# Designing a minibinder for a bacterial 4VR domain protein

The target is a bacterial 4-vinyl reductase 4VR domain-containing protein.

Target sequence: MAIFKAYSSNVEVNGETVLSVVNGVGVFKKQSIDILAKNGINDPKPGEWYSQQAWLDSFKEISEKIGAKTLNVIGKAIPANAKFPPDIDNIDKGLSAIDMAYHMNHRGGEIGHYTYTKTGDNSGKMVCTNPYPCEFDMGIIEAMAERFLPSDSIMVTVEHTDSHVCRKTGAESCTYVITW

Starting binder sequence: RSERERVAERIEAYARENPFSPRQRRTLDRLAEAFFSGDLAALRRIQREARSNPELRPFARRIRQLIAFLERLRRQ

A model of the two together, with the target as the first chain:
Amino acid sequence: MAIFKAYSSNVEVNGETVLSVVNGVGVFKKQSIDILAKNGINDPKPGEWYSQQAWLDSFKEISEKIGAKTLNVIGKAIPANAKFPPDIDNIDKGLSAIDMAYHMNHRGGEIGHYTYTKTGDNSGKMVCTNPYPCEFDMGIIEAMAERFLPSDSIMVTVEHTDSHVCRKTGAESCTYVITW
Amino acid sequence: RSERERVAERIEAYARENPFSPRQRRTLDRLAEAFFSGDLAALRRIQREARSNPELRPFARRIRQLIAFLERLRRQ
Repeated sequence: MAIFKAYSSNVEVNGETVLSVVNGVGVFKKQSIDILAKNGINDPKPGEWYSQQAWLDSFKEISEKIGAKTLNVIGKAIPANAKFPPDIDNIDKGLSAIDMAYHMNHRGGEIGHYTYTKTGDNSGKMVCTNPYPCEFDMGIIEAMAERFLPSDSIMVTVEHTDSHVCRKTGAESCTYVITW
Repeated sequence: RSERERVAERIEAYARENPFSPRQRRTLDRLAEAFFSGDLAALRRIQREARSNPELRPFARRIRQLIAFLERLRRQ
């Protein structure tokens, strides 16, 4: 089911999350603010909480205007600007921390998961069971891996496995292979 | 900065951070230059050299990554 569908009507998202997307859309910022207001999110602020469904309806419309490449860039900006506890000091811990940060920015019910598994010395797998779009999730994953890239690695690749099994086409989850 | 620029800079950092031989360092410089300029043929030549020279074997994974990246760009 469902990209852009909250798991329950009681789920809320914080203003920091809404603003990270709105501030990342460039020339579409004014239109994005108008879309938020149309869906009942007026003047989003840090520390405040908003209906996740209202946010997802807004984000869907914004996503249609800005396209996949800009979605990916916005996703990358989130880990690039975040601060992490000192014990998150390697790529496996960084990728595992995505789920914790996701849960810290939502409240009020079930929200799904970002489930990381290490698959080799220079590889891992992320299973995303959440209502956010694939390109945005790939940006988050890529930037987190970049943030904690080992000194002997030169690049990160994030690839959607099995393009026919995807949340866009009705699957429960998307799976990404991460290599570095 | 472009992804090719960032990766080329990482190759250069990798060369600086490790006690590589002169031949290894020269090969890493060649990889960075070839990747930055998008020169797939140069990367493939370096890959063939690495297959025949044990001194360059530690770079095999990285060379494969660089080649795969440029091949994907060509298929877009």

Every structure and every effect on binding described here is computed, and none has been measured.

## The binder helices facing target Met155

With the starting binder as the reference, what does Ala13Arg/Phe69His do?

Predicted affinity is lower. In the reference, binder Ala13 on helix 1 has no lasting contact with the target, while Phe69 on helix 4 rests against target Met155. A smaller, more polar ring might suit methionine less well, but the design cannot be placed reliably on the target, so the cause remains open.

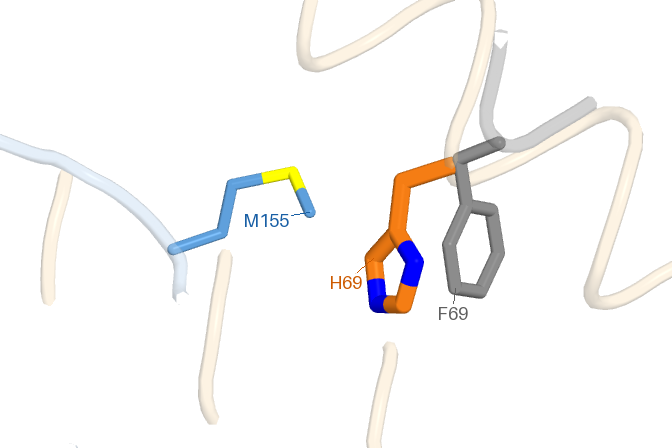
Phe69His beside target Met155, with the old side chain in gray, the new one in orange and the target residue in blue. In every panel, a dashed line is a polar contact in that particular model; some don't hold up in repeat predictions, and the text doesn't count them.

How does Arg61Ser/Arg62Gly/Gln65Gly, all on helix 4, compare?

Predicted binding is greatly reduced, and no dependable complex emerges. Binder Arg61 and Arg62 originally hydrogen-bond to the target backbone at Trp180 and Asp152, respectively, and binder Gln65 lies against target Met155. The replacements probably cannot reach these partners, and the glycines may also loosen the helix.

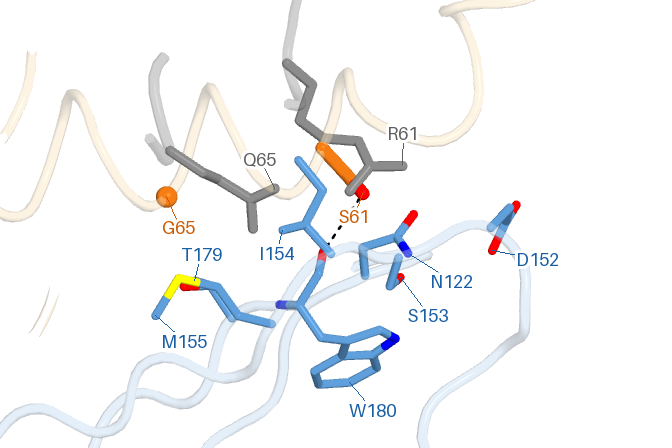
Arg61Ser/Gln65Gly near target Asn122, Asp152, Met155 and Trp180.

What follows from Val7Phe/Tyr14Leu/Arg61Met?

Predicted affinity is much lower, so the starting binder remains the reference. Its helix 1 residues Val7 and Tyr14 meet target Met155 and Asp152. Phenylalanine may crowd the first site, while leucine and methionine give up the polar ends of binder Tyr14 and Arg61. The new binding geometry is too uncertain to show which mutation matters.

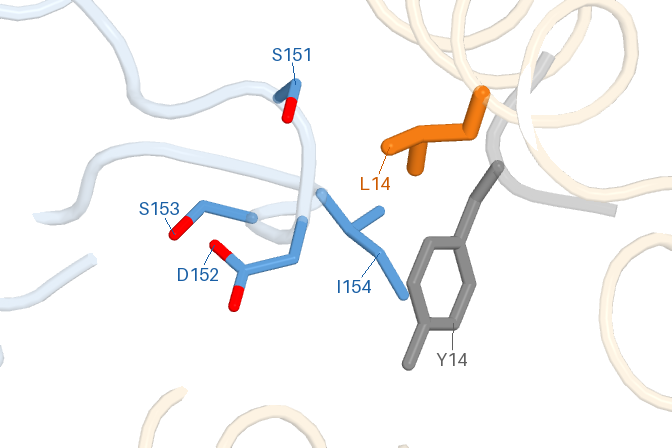
Tyr14Leu beside target Ser151, Asp152, Ser153 and Ile154.

## The target loop around Asp152

What is the effect of Glu17Arg/Arg62His/Phe69His?

Predicted affinity is much higher, and this design becomes the reference. On helix 1, Glu17 only grazes target Ser151, whereas Arg17 hydrogen-bonds to its backbone. Binder His62 preserves the backbone bond to target Asp152 and the packing against target Ile154, and binder His69 still meets target Met155. Elsewhere, binder Arg61 gains a salt bridge and a backbone bond to target Asp152, although binder Val7 loses its contact.

Arginine plausibly suits this acidic loop better than glutamate, since it is positive and can donate hydrogen bonds to backbone carbonyls, but its contribution is not isolated. Phe69His also appears in the first design, so one combination is not enough to judge a mutation.

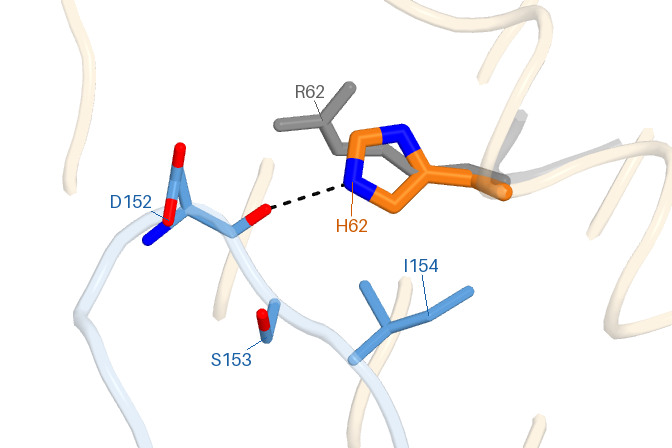
Arg62His beside target Asp152, Ser153 and Ile154.

How does this reference respond to Ile11Val/Arg17Leu/His62Arg?

Its predicted binding is sharply reduced, with no reliable placement on the target. Leucine cannot reproduce the side-chain bond from binder Arg17 to target Ser151, and valine shortens a helix 1 residue that only just reaches target Ile154. Arginine and histidine at binder position 62 make the same contacts in earlier designs, which tentatively points to the other mutations.

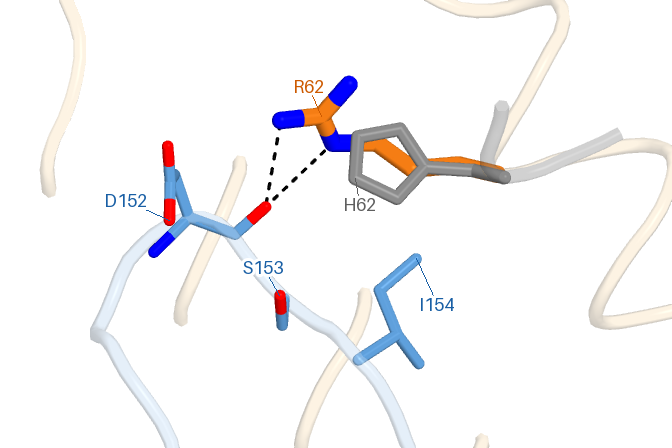
His62Arg beside target Asp152, Ser153 and Ile154.

## The surroundings of the interface

What happens with Asp29Ala/Phe36Ala on helix 2?

Predicted binding is improved, and both mutations are carried forward. Neither position holds a target contact before or after, so local contacts do not explain the result. Binder Val7 regains target Met155 and binder Gln65 bonds to that residue's backbone, while binder Leu66 loses target Ile154. The mutations may act indirectly, through how the helices settle together.

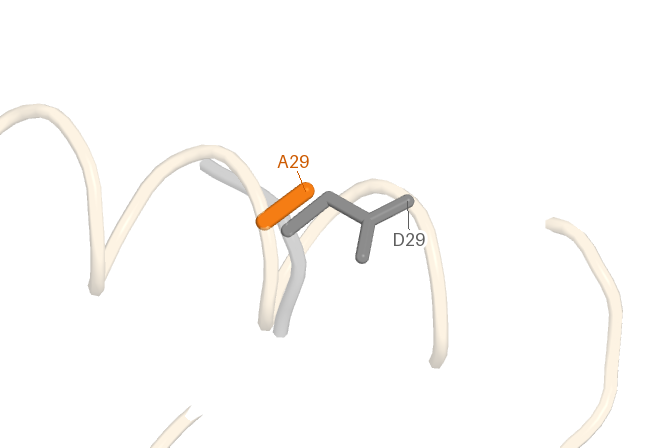
Asp29Ala, with no target residue close enough to draw.

Where does Glu12Arg/Arg23Ala leave the design?

Predicted binding is essentially unchanged, and the reference is kept. These positions, on helices 1 and 2, make no persistent target contact with either set of side chains, which may be why the altered charges are tolerated.

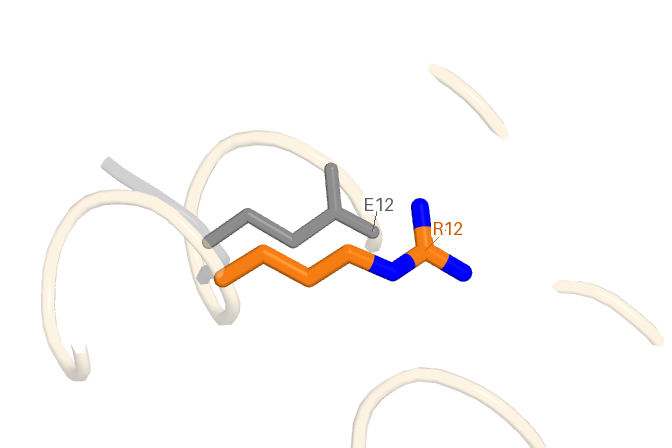
Glu12Arg, with no target residue near enough to show.

And what of Ala13Arg/Ser52Ala/Phe59Leu?

Predicted affinity is about the same, so these mutations are also left behind. The positions lie on helices 1, 3 and 4, and none engages the target steadily before or after. Binder Arg10 and Tyr14 pick up packing against target Met155 and Ser153, showing that added contacts need not raise predicted affinity.

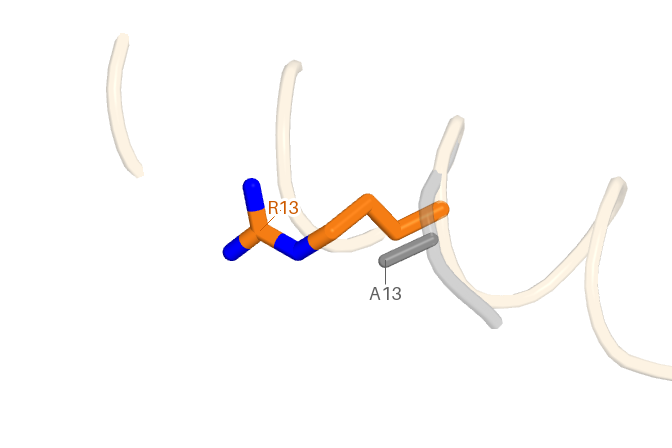
Ala13Arg, with no target residue within drawing range.

## Binder position 65 and its neighbors

What does Arg6Glu/Ile11Thr/Gln65Tyr bring?

It gives much lower predicted affinity and no trustworthy complex. In the reference, binder Arg6 on helix 1 has no steady partner, Ile11 meets target Ile154, and binder Gln65 contacts target Met155 and Trp180. Threonine may weaken the hydrophobic pairing of the isoleucines, and tyrosine may fit poorly, but these possibilities cannot be separated.

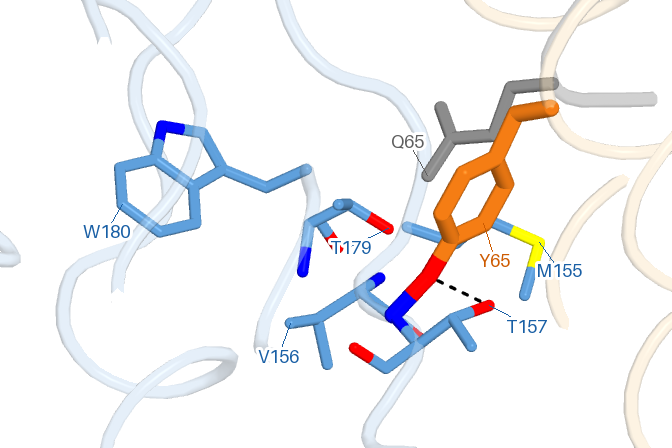
Gln65Tyr near target Met155, Thr157, Thr179 and Trp180.

How does Pro19Arg/Arg23Ala/Gln65Phe fare?

Predicted affinity is higher, making this the new reference. Binder Phe65 gives up glutamine's backbone bond to target Met155 but keeps the packing on target Met155 and Trp180 and extends it to the strand residues Thr157 and Thr179. Binder Tyr14 also gains a hydrogen bond to target Asp152. Binder positions 19, in a loop, and 23 have no steady target contact before or after. A flat hydrophobic ring covering more surface is the likeliest explanation, though the accompanying mutations could contribute.

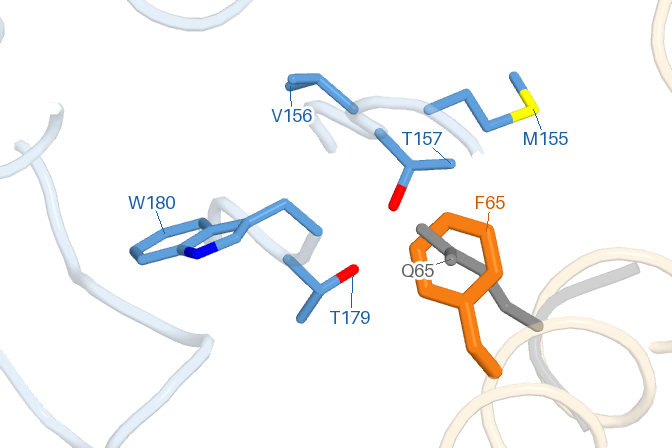
Gln65Phe near target Met155, Thr157, Thr179 and Trp180.

What results from Phe65Trp/Leu66Asn on helix 4?

Predicted binding is strongly reduced, and the binder's position becomes uncertain. Tryptophan may be too bulky for the patch that Phe65 covers. Equally, asparagine puts a polar amide where binder Leu66 now rests against target Ile154, so the larger ring cannot take all the blame.

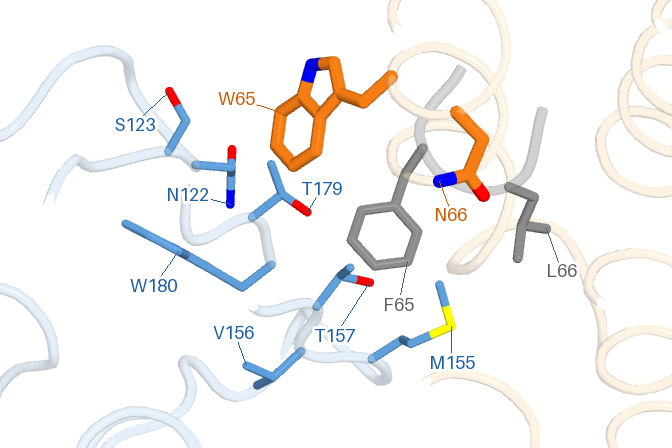
Phe65Trp/Leu66Asn near target Asn122, Met155, Thr157, Thr179 and Trp180.

How does Asn18Thr/Phe65Asn/Arg75Ala compare with the reference?

Its predicted affinity is far lower. Binder Asn65 merely brushes target Trp180, leaving the rest of the ring's patch uncovered. In the binder's loop, Thr18 loses the bond from Asn18 to the backbone of target Ser151, while position 75 on helix 4 has no steady contact either way. Binder Tyr14, Leu66 and His69 lose interactions too, suggesting that the disturbance spreads.

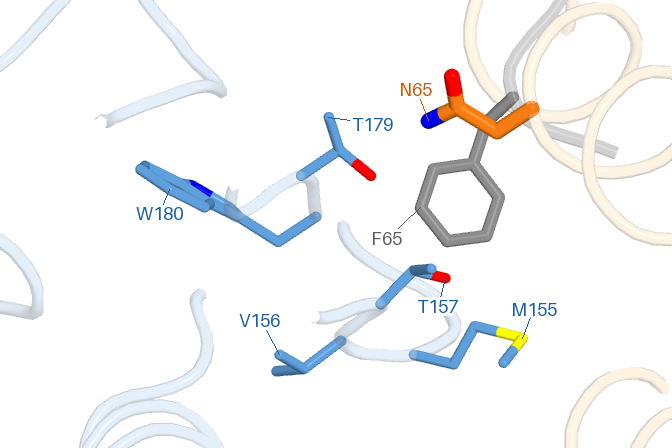
Phe65Asn near target Met155, Thr157, Thr179 and Trp180.

## Helices 1 and 4 along the target loop

What does Arg61Ile/His69Arg/Arg75Phe do?

Predicted binding is greatly reduced, with no credible bound arrangement. In the reference, binder Arg61 links target Asn122, Asp152, Ser153 and Trp180, and binder His69 lies against target Thr157. Isoleucine supplies neither the charge nor the hydrogen bonds of Arg61, a likely cost, although the other helix 4 mutations may add to it.

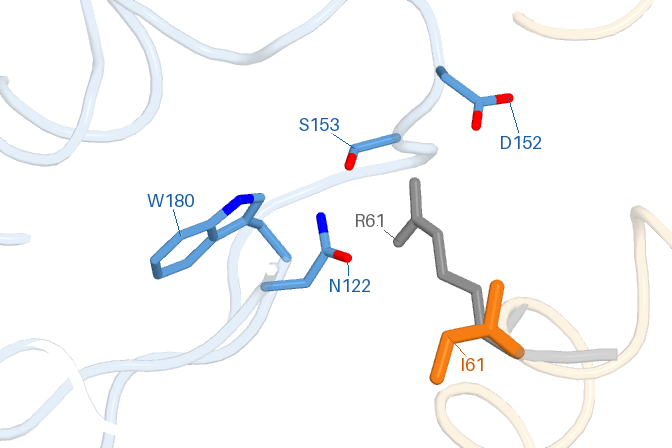
Arg61Ile, laid onto the reference pose, near target Asn122, Asp152, Ser153 and Trp180.

What comes of Arg17Glu/Leu66Ala?

Predicted affinity is much lower, and the binder shifts on the target. Binder Arg17, which in this reference bonds to the backbone of target Ser153, becomes a glutamate with no stable partner, perhaps repelled by target Asp152. Binder Ala66 loses leucine's packing on target Ile154 and only skims Met155. Binder Val7 and Arg10 find new packing, apparently too little to compensate.

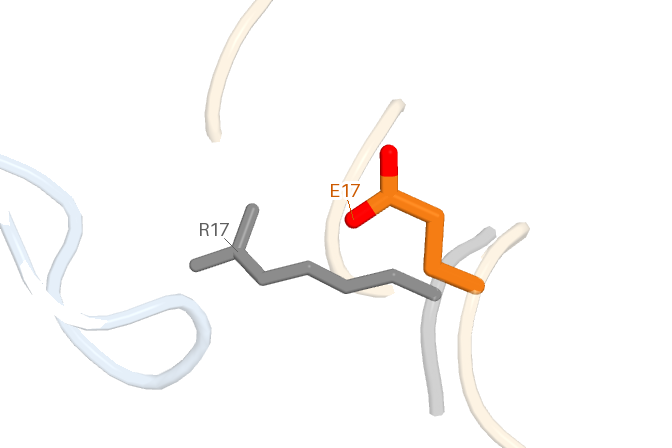
Arg17Glu, with the old binder laid onto the new pose and no target residue close enough to draw.

How does the design respond to Arg10Ser/Asn18Met/Phe65Leu?

Predicted binding is reduced. On helix 1, Ser10 lacks arginine's salt bridge to target Glu146 and backbone bond to target Ile154. Binder Met18 loses the bond to target Ser151, and binder Leu65 keeps target Thr179 and Trp180 but not Met155 or Thr157. This partial hydrophobic cover may explain why the drop is milder than with Asn65, though the accompanying mutations differ.

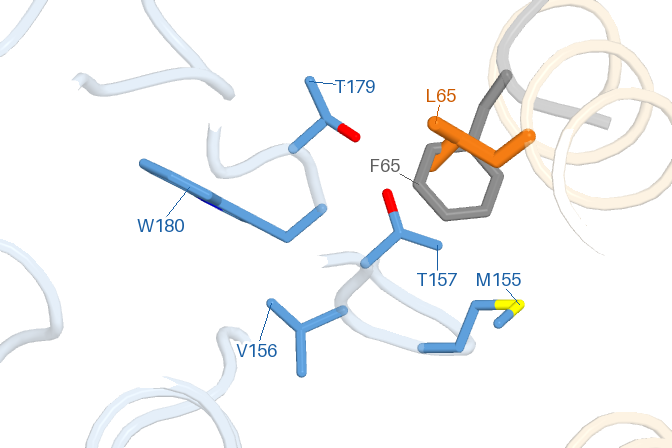
Phe65Leu near target Met155, Thr157, Thr179 and Trp180.

What is the outcome of Arg17Ile/Arg61Glu/His62Met?

Predicted affinity is far lower, and the complex cannot be modelled with confidence. All three original binder residues hydrogen-bond to the target backbone at Asp152 or Ser153. Isoleucine and methionine have no side-chain donors, and glutamate would put a negative charge near target Asp152, so the polar match is probably lost.

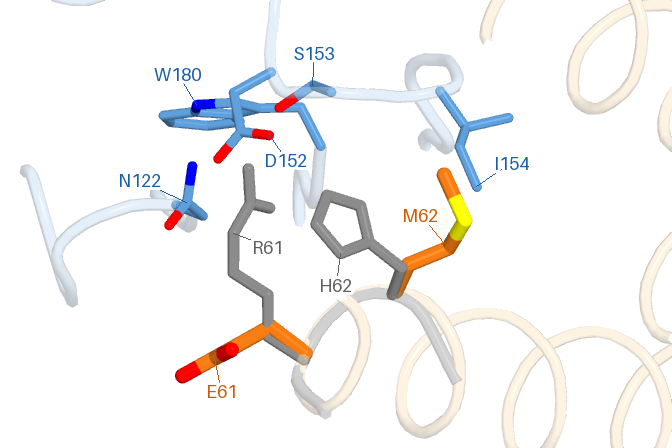
Arg61Glu/His62Met, laid onto the reference pose, near target Asn122, Asp152, Ser153, Ile154 and Trp180.

What happens with Glu3Gln/Ile11Val/Leu66Arg?

Predicted binding is greatly reduced, and the binder sits differently. Gln3 on helix 1 packs more fully against target Met155 than glutamate does, but binder Val11 scarcely reaches target Ile154, and binder Arg66 leaves it for a glancing touch on target Met155. Binder Tyr14 also loses its bond to target Asp152. Poorer hydrophobic packing around target Ile154 is a plausible cause.

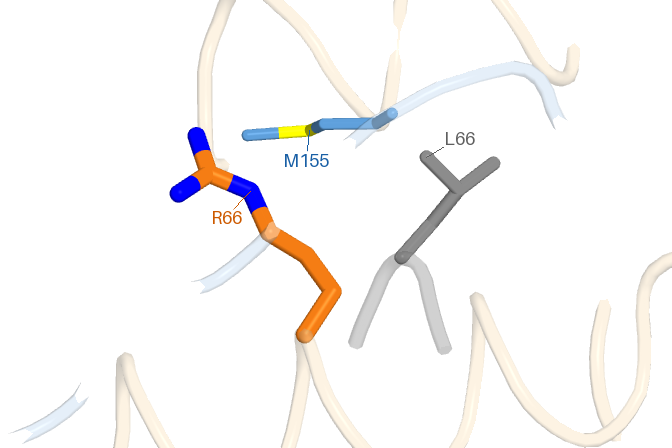
Leu66Arg near target Met155, with the old binder laid onto the new pose.

## What this target wants from a binder

The best design carries Glu17Arg/Pro19Arg/Arg23Ala/Asp29Ala/Phe36Ala/Arg62His/Gln65Phe/Phe69His. Its predicted affinity is much higher than the starting binder's, and its interface is modelled confidently.

Final binder sequence: RSERERVAERIEAYARRNRFSPAQRRTLARLAEAFASGDLAALRRIQREARSNPELRPFARHIRFLIAHLERLRRQ

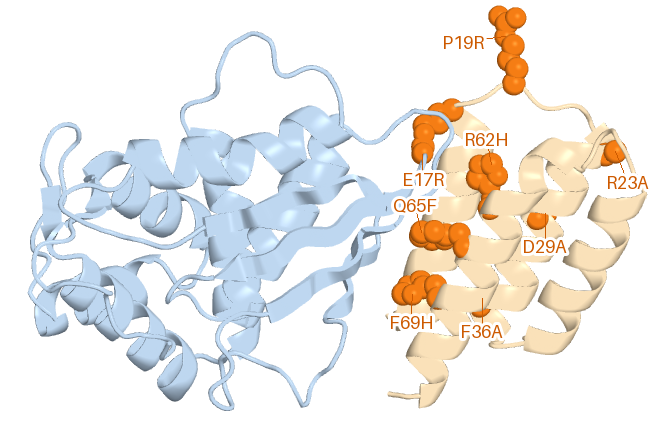
The final complex, with the target in pale blue, the binder in pale orange and side chains that differ from the start as orange spheres.

The predictions favor hydrogen-bond donors and positive charge along the target loop from Ser151 to Ser153, supplied by binder Tyr14, Arg17, Asn18, Arg61 and His62. Binder Arg10 and Arg72 add salt bridges to target Glu146 and Glu159, though Arg72 is never varied.

They also favor hydrophobic side chains around target Ile154 and Met155, provided by binder Val7, Ile11 and Leu66. At binder position 65, the best design uses phenylalanine to span target Met155, Thr157, Thr179 and Trp180, with binder His69 alongside on target Thr157.

The predictions disfavor designs that replace arginine at binder positions 17 or 61 with acidic or hydrophobic residues, make positions 11 or 66 smaller or more polar, or shrink Phe65. Because every design combines mutations, these preferences are inferences from recurring patterns.